The starting design is an antibody Fv modelled against an LTXXQ motif family protein from Alphaproteobacteria. All structures here are predictions, and every effect on binding is computed from a model's assessment of the interface, not measured.

Target: MTRSPERQALLFRMEEARRQTQRQLDMIDRQITAKMTALVPSLGRRRSGYRRGKPPAPEAFLARYRSSLAAITAERQPEIDALARKLTRQEAAIAAFQARPEFNASARGPERECRHHRRERSAP

Starting design: VH: QVQLLESGGGLVQPGGSLRLSCAASGFDFSSRDMSWVRQAPGKGLEWVSGIKKGSGSTYYADSVKGRFTISRDNSKNTLYLQMNSLRAEDTAVYYCARIYSLEILGYAIAYWGQGTLVTVSS VL: QSVLTQPPSASGTPGQRVTISCSGSSSNIDFYGASWYQQLPGTAPKLLIYKGDTRASGVPDRFSGSKSGTSASLAISGLQSEDEADYYCSAKDFFTKLWVFGGGTKLTVL

The two are predicted to dock like this:
Amino acid sequence: MTRSPERQALLFRMEEARRQTQRQLDMIDRQITAKMTALVPSLGRRRSGYRRGKPPAPEAFLARYRSSLAAITAERQPEIDALARKLTRQEAAIAAFQARPEFNASARGPERECRHHRRERSAP
Amino acid sequence: QVQLLESGGGLVQPGGSLRLSCAASGFDFSSRDMSWVRQAPGKGLEWVSGIKKGSGSTYYADSVKGRFTISRDNSKNTLYLQMNSLRAEDTAVYYCARIYSLEILGYAIAYWGQGTLVTVSS
Amino acid sequence: QSVLTQPPSASGTPGQRVTISCSGSSSNIDFYGASWYQQLPGTAPKLLIYKGDTRASGVPDRFSGSKSGTSASLAISGLQSEDEADYYCSAKDFFTKLWVFGGGTKLTVL
């Protein structure tokens, strides 16, 4: 049985809204990535270690990188959390809409694992 | 609604070539990192190659570097793996995979196709 | 080349808790955390845990992940017969940008 044009149009708008929310999260990730990329040269500099002819300790670099990422992410955390909650609600609404028996032959494809990347608890 | 559909597997002789395709739907393909992961019969998972979103950088496992080429056509929502100079040890099921890759949300191989079998045998 | 180290097998009885270990390095597991995958016989892998301790959507609470330094752990509490599967850990390396998998652990429910 074919679904009505109105039902298909509503589903399209719901999916479009979800995609817009995802693009906002992707934009924040790009902004944080750009800040981290700009920081990398300063995180790698080690006056004493480097001048003794030995490479910087990888663990020390990684610790500094992680610390800077946490600080930068914390400034955006309320916005990230709000978008993640919104995305979760949107995905649940789409799933519920598509689960109505008279208009849907089957469930979505694989499980919704990708959605957990957008959950409100994305940061501790 | 996310779907990854692999094709192009088959039987090929050592030294031969195959091109795998993965048709993607249900998401914004161009905005996602993608990978190929393989599994030899009765063996574990091995990551093969990855390509970043957009027209992005490519990465290869040492075992395939120089022989395999990953590419994408964002206008066709299709991921490719060109496999050259095939060896018996390349025999495996090849999975197309969508990578979740965010600095703030972490990294995962979030969606997997059902795989396509490549057999390299004389 | 670089692989993550897992025990080849694990077992338990229904209702018990089973833990599967995964050993890596400072640039992979310690940095990004591990992700964990369940592979039921004849099926594609399924994401269970990522970022070390975050459950994927739809994964029961009885699956949990943790990490300590360069090691990660998957715990399955309240073990059920349908948990019998192969389990893989994976991590991305910060420097190389490559992913690596563990060798897999075959879980038997007795």

Numbering is sequential along the heavy chain (HC) and light chain (LC). The Fv sits against the target's helices. In CDR-H3, HC L102 rests on target D29, HC E103 hydrogen-bonds to Y65 and, through a backbone bond, to D29, and HC I104 lies against I32, T73 and I80. LC F31, F94 and F95 together cover target P58, F61, L62, Y65 and R66. LC D30 has a backbone hydrogen bond with target R66, and the similarly charged LC K67 lies nearby.

## Design 1: LC 26

S to R at LC position 26, in CDR-L1, leaves predicted affinity about level. The serine only grazes target E59 and L62, whereas the arginine lies against E59 and forms a salt bridge. The charges match, but the pairing brings no evident advantage, and the start remains the running best.

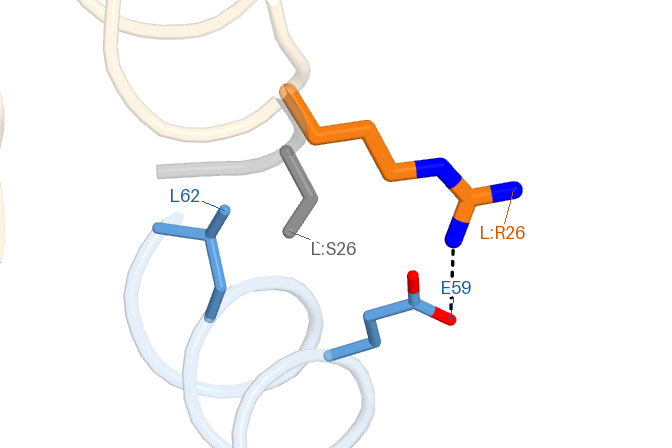
LC S26R near target E59 and L62, with the old side chain gray, the new one orange and target residues blue. Each close-up shows one of several predicted models, with close polar atoms joined by dashes; the text follows the consensus of the predictions, so the two can differ.

## Design 2: HC 100 and LC 27

With Y to F at HC position 100 (CDR-H3) and S to L at LC position 27 (CDR-L1), the design ranks worse. The original residues only brush target Q22 and L62, respectively. The mutant cannot be placed reliably, so its contacts offer no explanation, and both mutations are dropped.

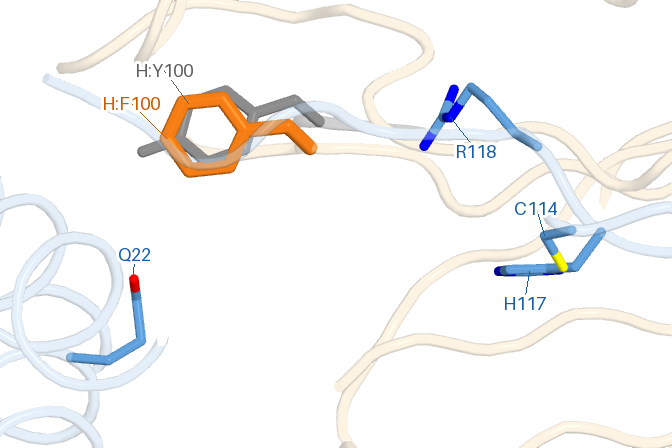
HC Y100F with target Q22, C114, H117 and R118.

## Design 3: LC 56

A to P at LC position 56 is predicted to be harmless. The pose moves, but neither residue keeps a contact with the target from this CDR-L2 site. The mutation is not kept.

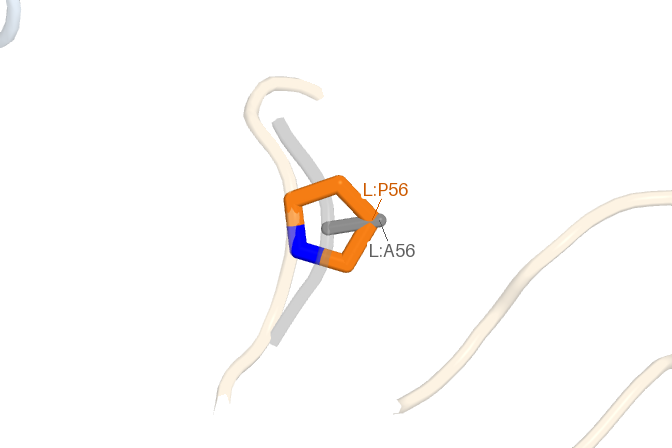
LC A56P, with the old binder overlaid on the new pose and no target residue near enough to draw.

## Design 4: LC 57

Next door, S to I at LC position 57 ranks about the same as the running best. The serine has no consistent partner, and the isoleucine just reaches target E91, an acidic residue with little to offer a hydrocarbon side chain. The serine stays.

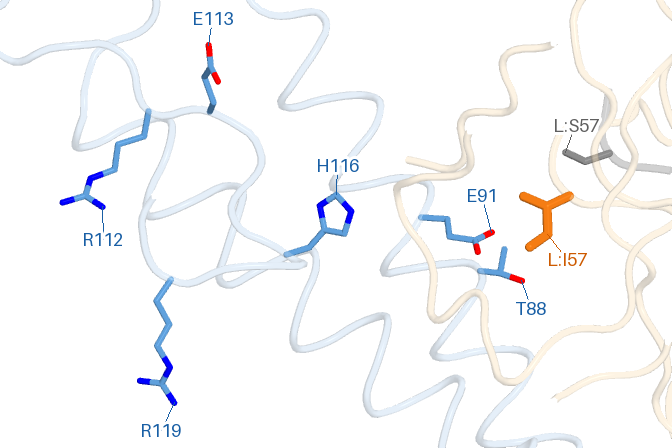
LC S57I with target T88, E91, R112, E113, H116 and R119.

## Design 5: HC 102 and 103

L to H at HC position 102 and E to I at HC position 103 are together predicted to strengthen binding greatly. Where the leucine rested on target D29 alone, the histidine also packs against L25 and hydrogen-bonds to D26. The isoleucine gives up the glutamate's bond to target Y65, retains the backbone bond to D29, and settles against D29, I32 and L69. In the shifted pose, LC F95 leaves target F61.

A plausible reading is that histidine supplies a polar partner for an acidic stretch of helix, while isoleucine removes a negative charge near D29 and fills a hydrophobic patch. Neither is tested alone, so they share the credit. This design becomes the running best.

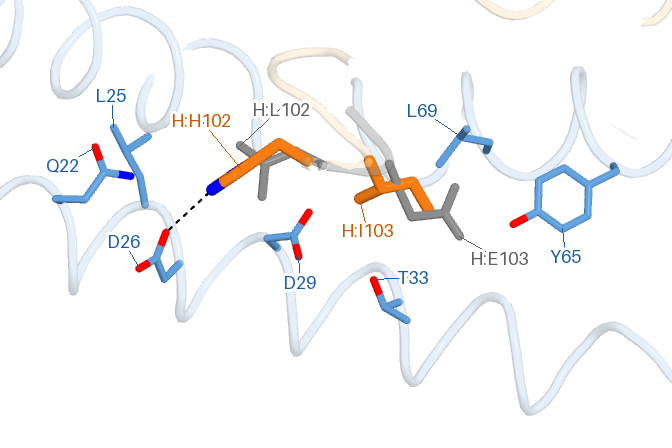
HC L102H and E103I with target Q22, L25, D26, D29, T33, Y65 and L69.

## Design 6: HC 100

Predicted affinity rises sharply with Y to R at HC position 100. The tyrosine has no stable contact in the running best, and the arginine merely skims target P124, too little to explain the gain. Its neighbours rearrange: HC I104 takes up packing against target L25 as HC L105 loses it, and HC I103 no longer packs on D29. The benefit may therefore come indirectly, from how CDR-H3 sits. R100 joins H102 and I103 in the running best.

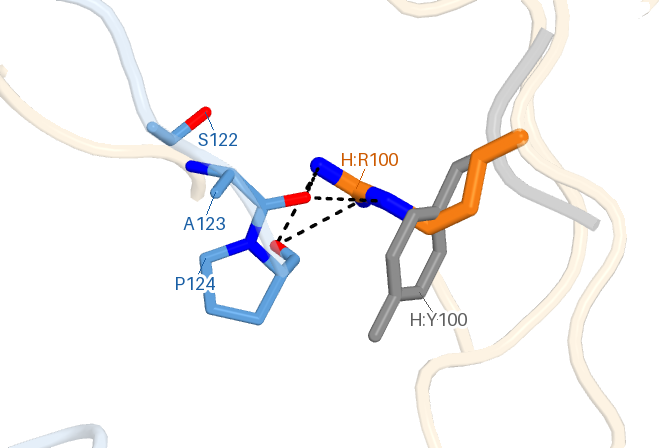
HC Y100R with target S122, A123 and P124.

## Design 7: HC 102

H to Y at HC position 102 underperforms in silico. The tyrosine keeps the hydrogen bond to target D26, adds one to Q22 and still lies against D26 and D29, but loses the histidine's packing on L25. HC I104 also moves from target L25 to D29, HC I103 reaches M36, and LC S26 loses a hydrogen bond to E59. The larger ring may displace the loop from L25 at a cost the new bonds cannot repay. Histidine is retained.

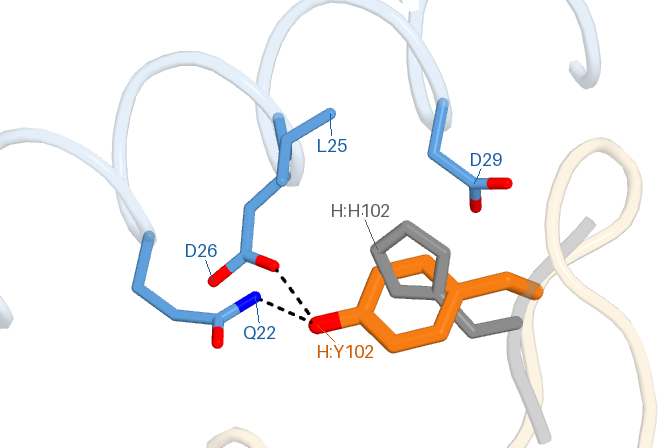
HC H102Y with target Q22, L25, D26 and D29.

## Design 8: HC 100

The ranking hardly moves with R to I at HC position 100. The faint contact with target P124 disappears, and nothing replaces it. Since an uncharged residue does about as well, the earlier gain probably owes more to removing tyrosine than to adding a positive charge. The running best keeps R100.

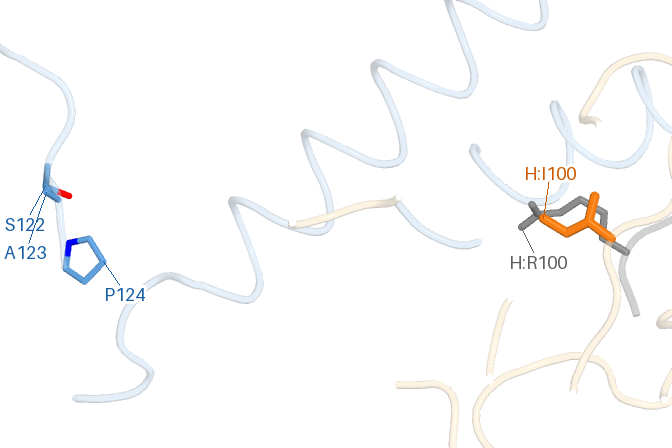
HC R100I with target S122, A123 and P124.

## Design 9: HC 98

R to L at HC position 98, at the base of CDR-H3, is predicted to be neutral. Neither residue engages the target consistently. As the pose shifts, HC Q1 gains a hydrogen bond to target Q98 and HC L105 regains L25, without evident benefit. The mutation is set aside.

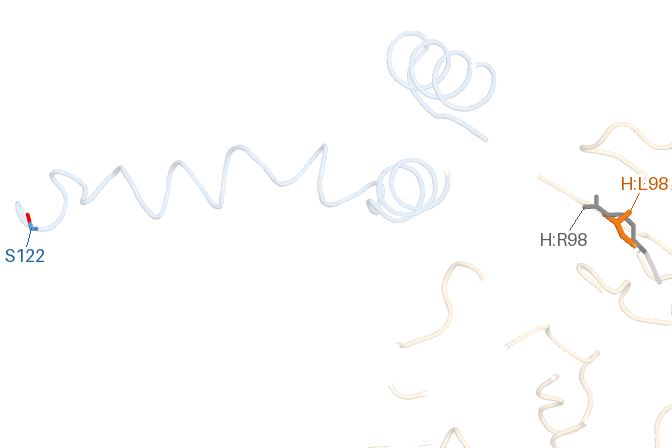
HC R98L with target S122.

## Design 10: HC 105 and 111

Combining L to D at HC position 105 with Y to K at HC position 111 is predicted to weaken binding severely. The leucine packs against target L87, whereas the aspartate finds no partner, and the lysine loses the tyrosine's light touch on A123. HC H102 and I104 both leave target L25, with I104 moving to D29 and I32. Placing a charge at a hydrophobic contact is a likely cost, although the lysine may contribute. Neither mutation is carried forward.

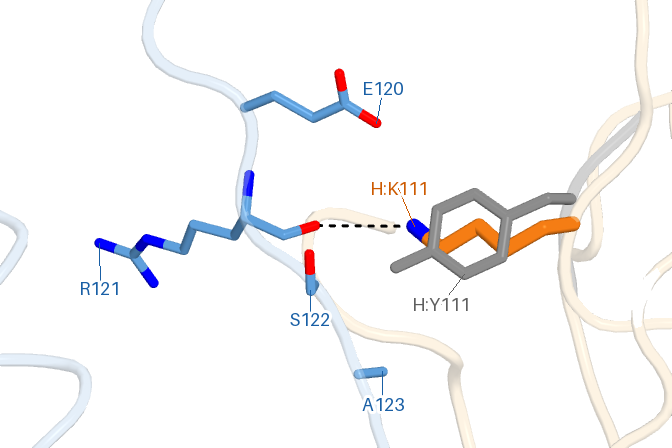
HC Y111K with target E120, R121, S122 and A123.

## Design 11: HC 100 and 105

The design carrying R to W at HC position 100 and L to P at HC position 105 ranks far worse. The tryptophan makes no lasting contact where arginine skimmed target P124, and the proline sits on L69 instead of L87. HC H102 loses its packing on target L25 and D29 and its bond to D26. Either the bulky ring or proline's constrained backbone could be reshaping the loop. Both are discarded.

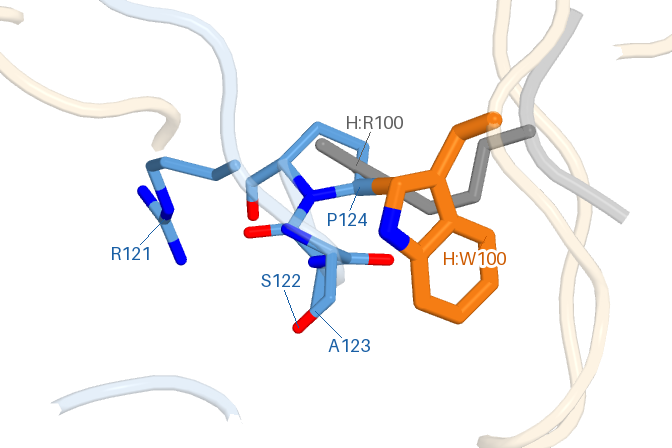
HC R100W with target R121, S122, A123 and P124, the old binder overlaid on the new pose.

## Design 12: HC 103 and 105

Predicted affinity falls steeply with I to F at HC position 103 and L to N at HC position 105. The phenylalanine keeps the isoleucine's contacts and adds packing on target D29 and T33. The asparagine, however, leaves target L87 and only brushes Q22, L25 and D26, while HC H102 comes off L25. The lost hydrophobic contacts may outweigh the added ones, or the ring may crowd its site. The running best stands.

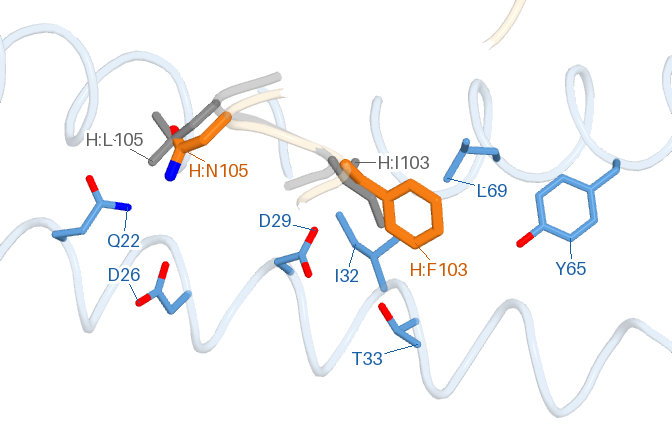
HC I103F and L105N with target Q22, D26, D29, I32, T33, Y65 and L69.

## Design 13: HC 100 and LC 30

R to S at HC position 100, paired with D to Q at LC position 30, is predicted to be harmful. The serine loses the marginal contact with target P124. In the running best, LC D30 holds target R66 by a salt bridge and a backbone hydrogen bond, whereas the neutral glutamine simply rests against it. Losing the charge pair is a reasonable explanation, though the serine's effect cannot be separated. Neither is kept.

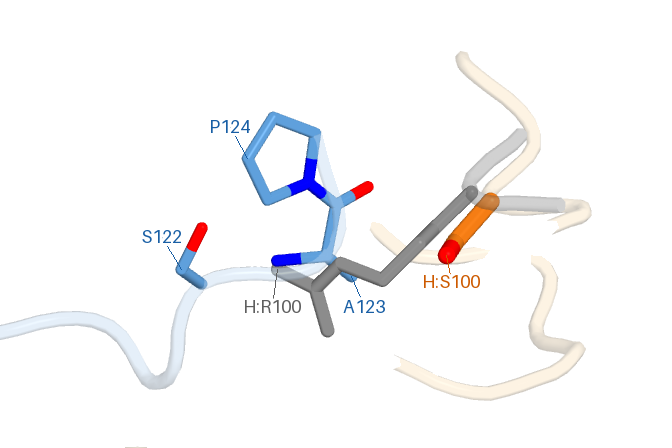
HC R100S with target S122, A123 and P124.

## Design 14: HC 105 and LC 94

L to F at HC position 105 and F to H at LC position 94 (CDR-L3) together underperform in silico by a wide margin. HC F105 keeps target L87 and adds L25, which HC H102 loses. LC H94 retains target L62 and Y65 but gives up F61, which LC F95 picks up, and LC D30 loses its backbone bond to R66. Histidine may be too polar for this aromatic patch, or the bulkier residue at HC 105 may displace its neighbours. Both mutations are dropped.

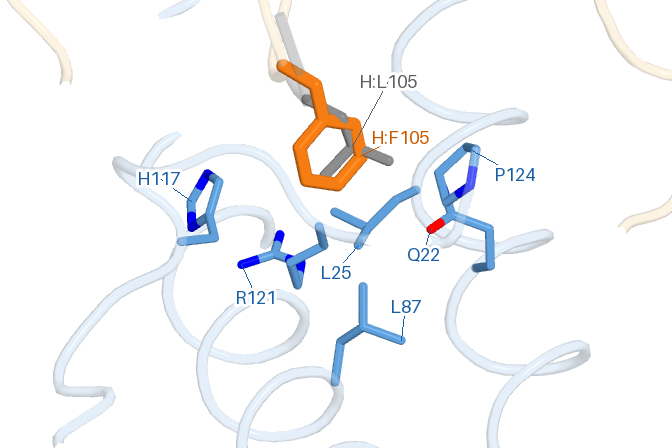
HC L105F with target Q22, L25, L87, H117, R121 and P124.

## Design 15: HC 103 and 105

With I to T at HC position 103 and L to I at HC position 105, predicted binding is much weaker. The threonine keeps the backbone bond to target D29 and adds another hydrogen bond there, but no longer packs against I32 or L69. HC I105 leaves target L87 and just grazes Q22. This suggests that a polar bond is poor compensation for hydrophobic packing here, and that side-chain shape may matter too. The running best is unchanged.

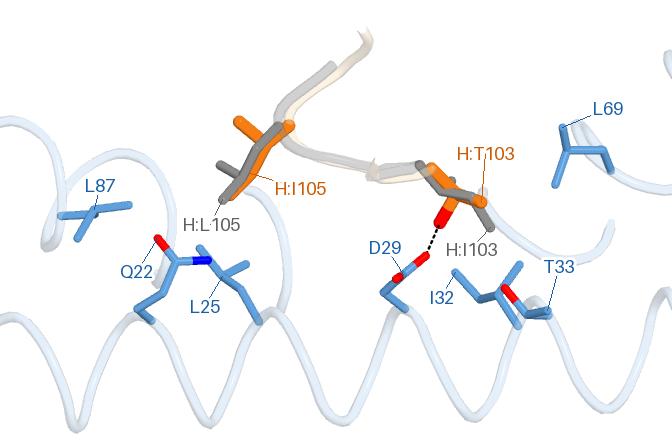
HC I103T and L105I with target Q22, L25, D29, I32, T33, L69 and L87.

## Design 16: LC 27

S to E at LC position 27 makes no appreciable difference to predicted affinity. Both residues only skim target L62. LC S26 loses its bond to target E59 and LC F95 its packing on L62, with no apparent penalty. The mutation is not adopted.

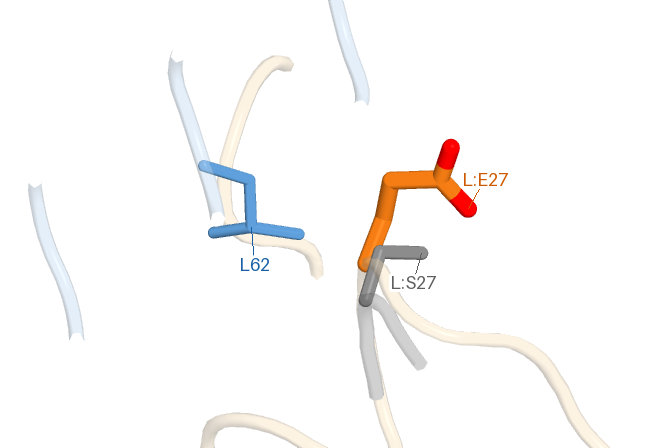
LC S27E with target L62.

## What the predictions favor

The best design overall is design 6, which carries HC R100, H102 and I103. It ranks far better than the start, and its interface is predicted with confidence.

Final design: VH: QVQLLESGGGLVQPGGSLRLSCAASGFDFSSRDMSWVRQAPGKGLEWVSGIKKGSGSTYYADSVKGRFTISRDNSKNTLYLQMNSLRAEDTAVYYCARIRSHIILGYAIAYWGQGTLVTVSS VL: QSVLTQPPSASGTPGQRVTISCSGSSSNIDFYGASWYQQLPGTAPKLLIYKGDTRASGVPDRFSGSKSGTSASLAISGLQSEDEADYYCSAKDFFTKLWVFGGGTKLTVL

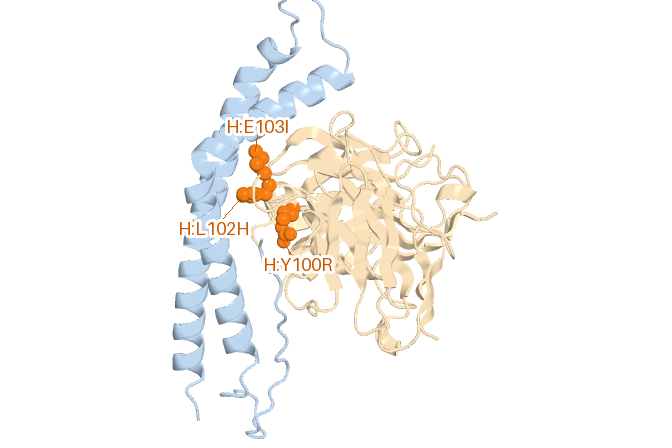
The final complex, with the target pale blue, the binder pale orange and side chains that differ from the start as orange spheres.

The predictions favor a CDR-H3 with a compact hydrogen-bonding ring at HC 102, facing target L25, D26 and D29, followed by aliphatic side chains. HC I103 covers target I32 and L69 and has a backbone bond to D29, HC I104 covers L25, I28 and I80, and HC L105 meets L87. At HC 100, arginine or isoleucine is preferred to tyrosine, apparently for indirect reasons.

On the LC, the favored arrangement keeps aromatic F31, F94 and F95 over target P58, F61, L62, Y65 and R66, with acidic D30 paired to R66. The mutations tried singly at LC 26, 27, 56 and 57 and HC 98 make little predicted difference.

The predictions argue against tyrosine at HC 102 and against trading hydrophobic packing for polar contacts in CDR-H3. Replacing HC L105 also looks risky: every design that does so ranks far worse, although each carries a second mutation.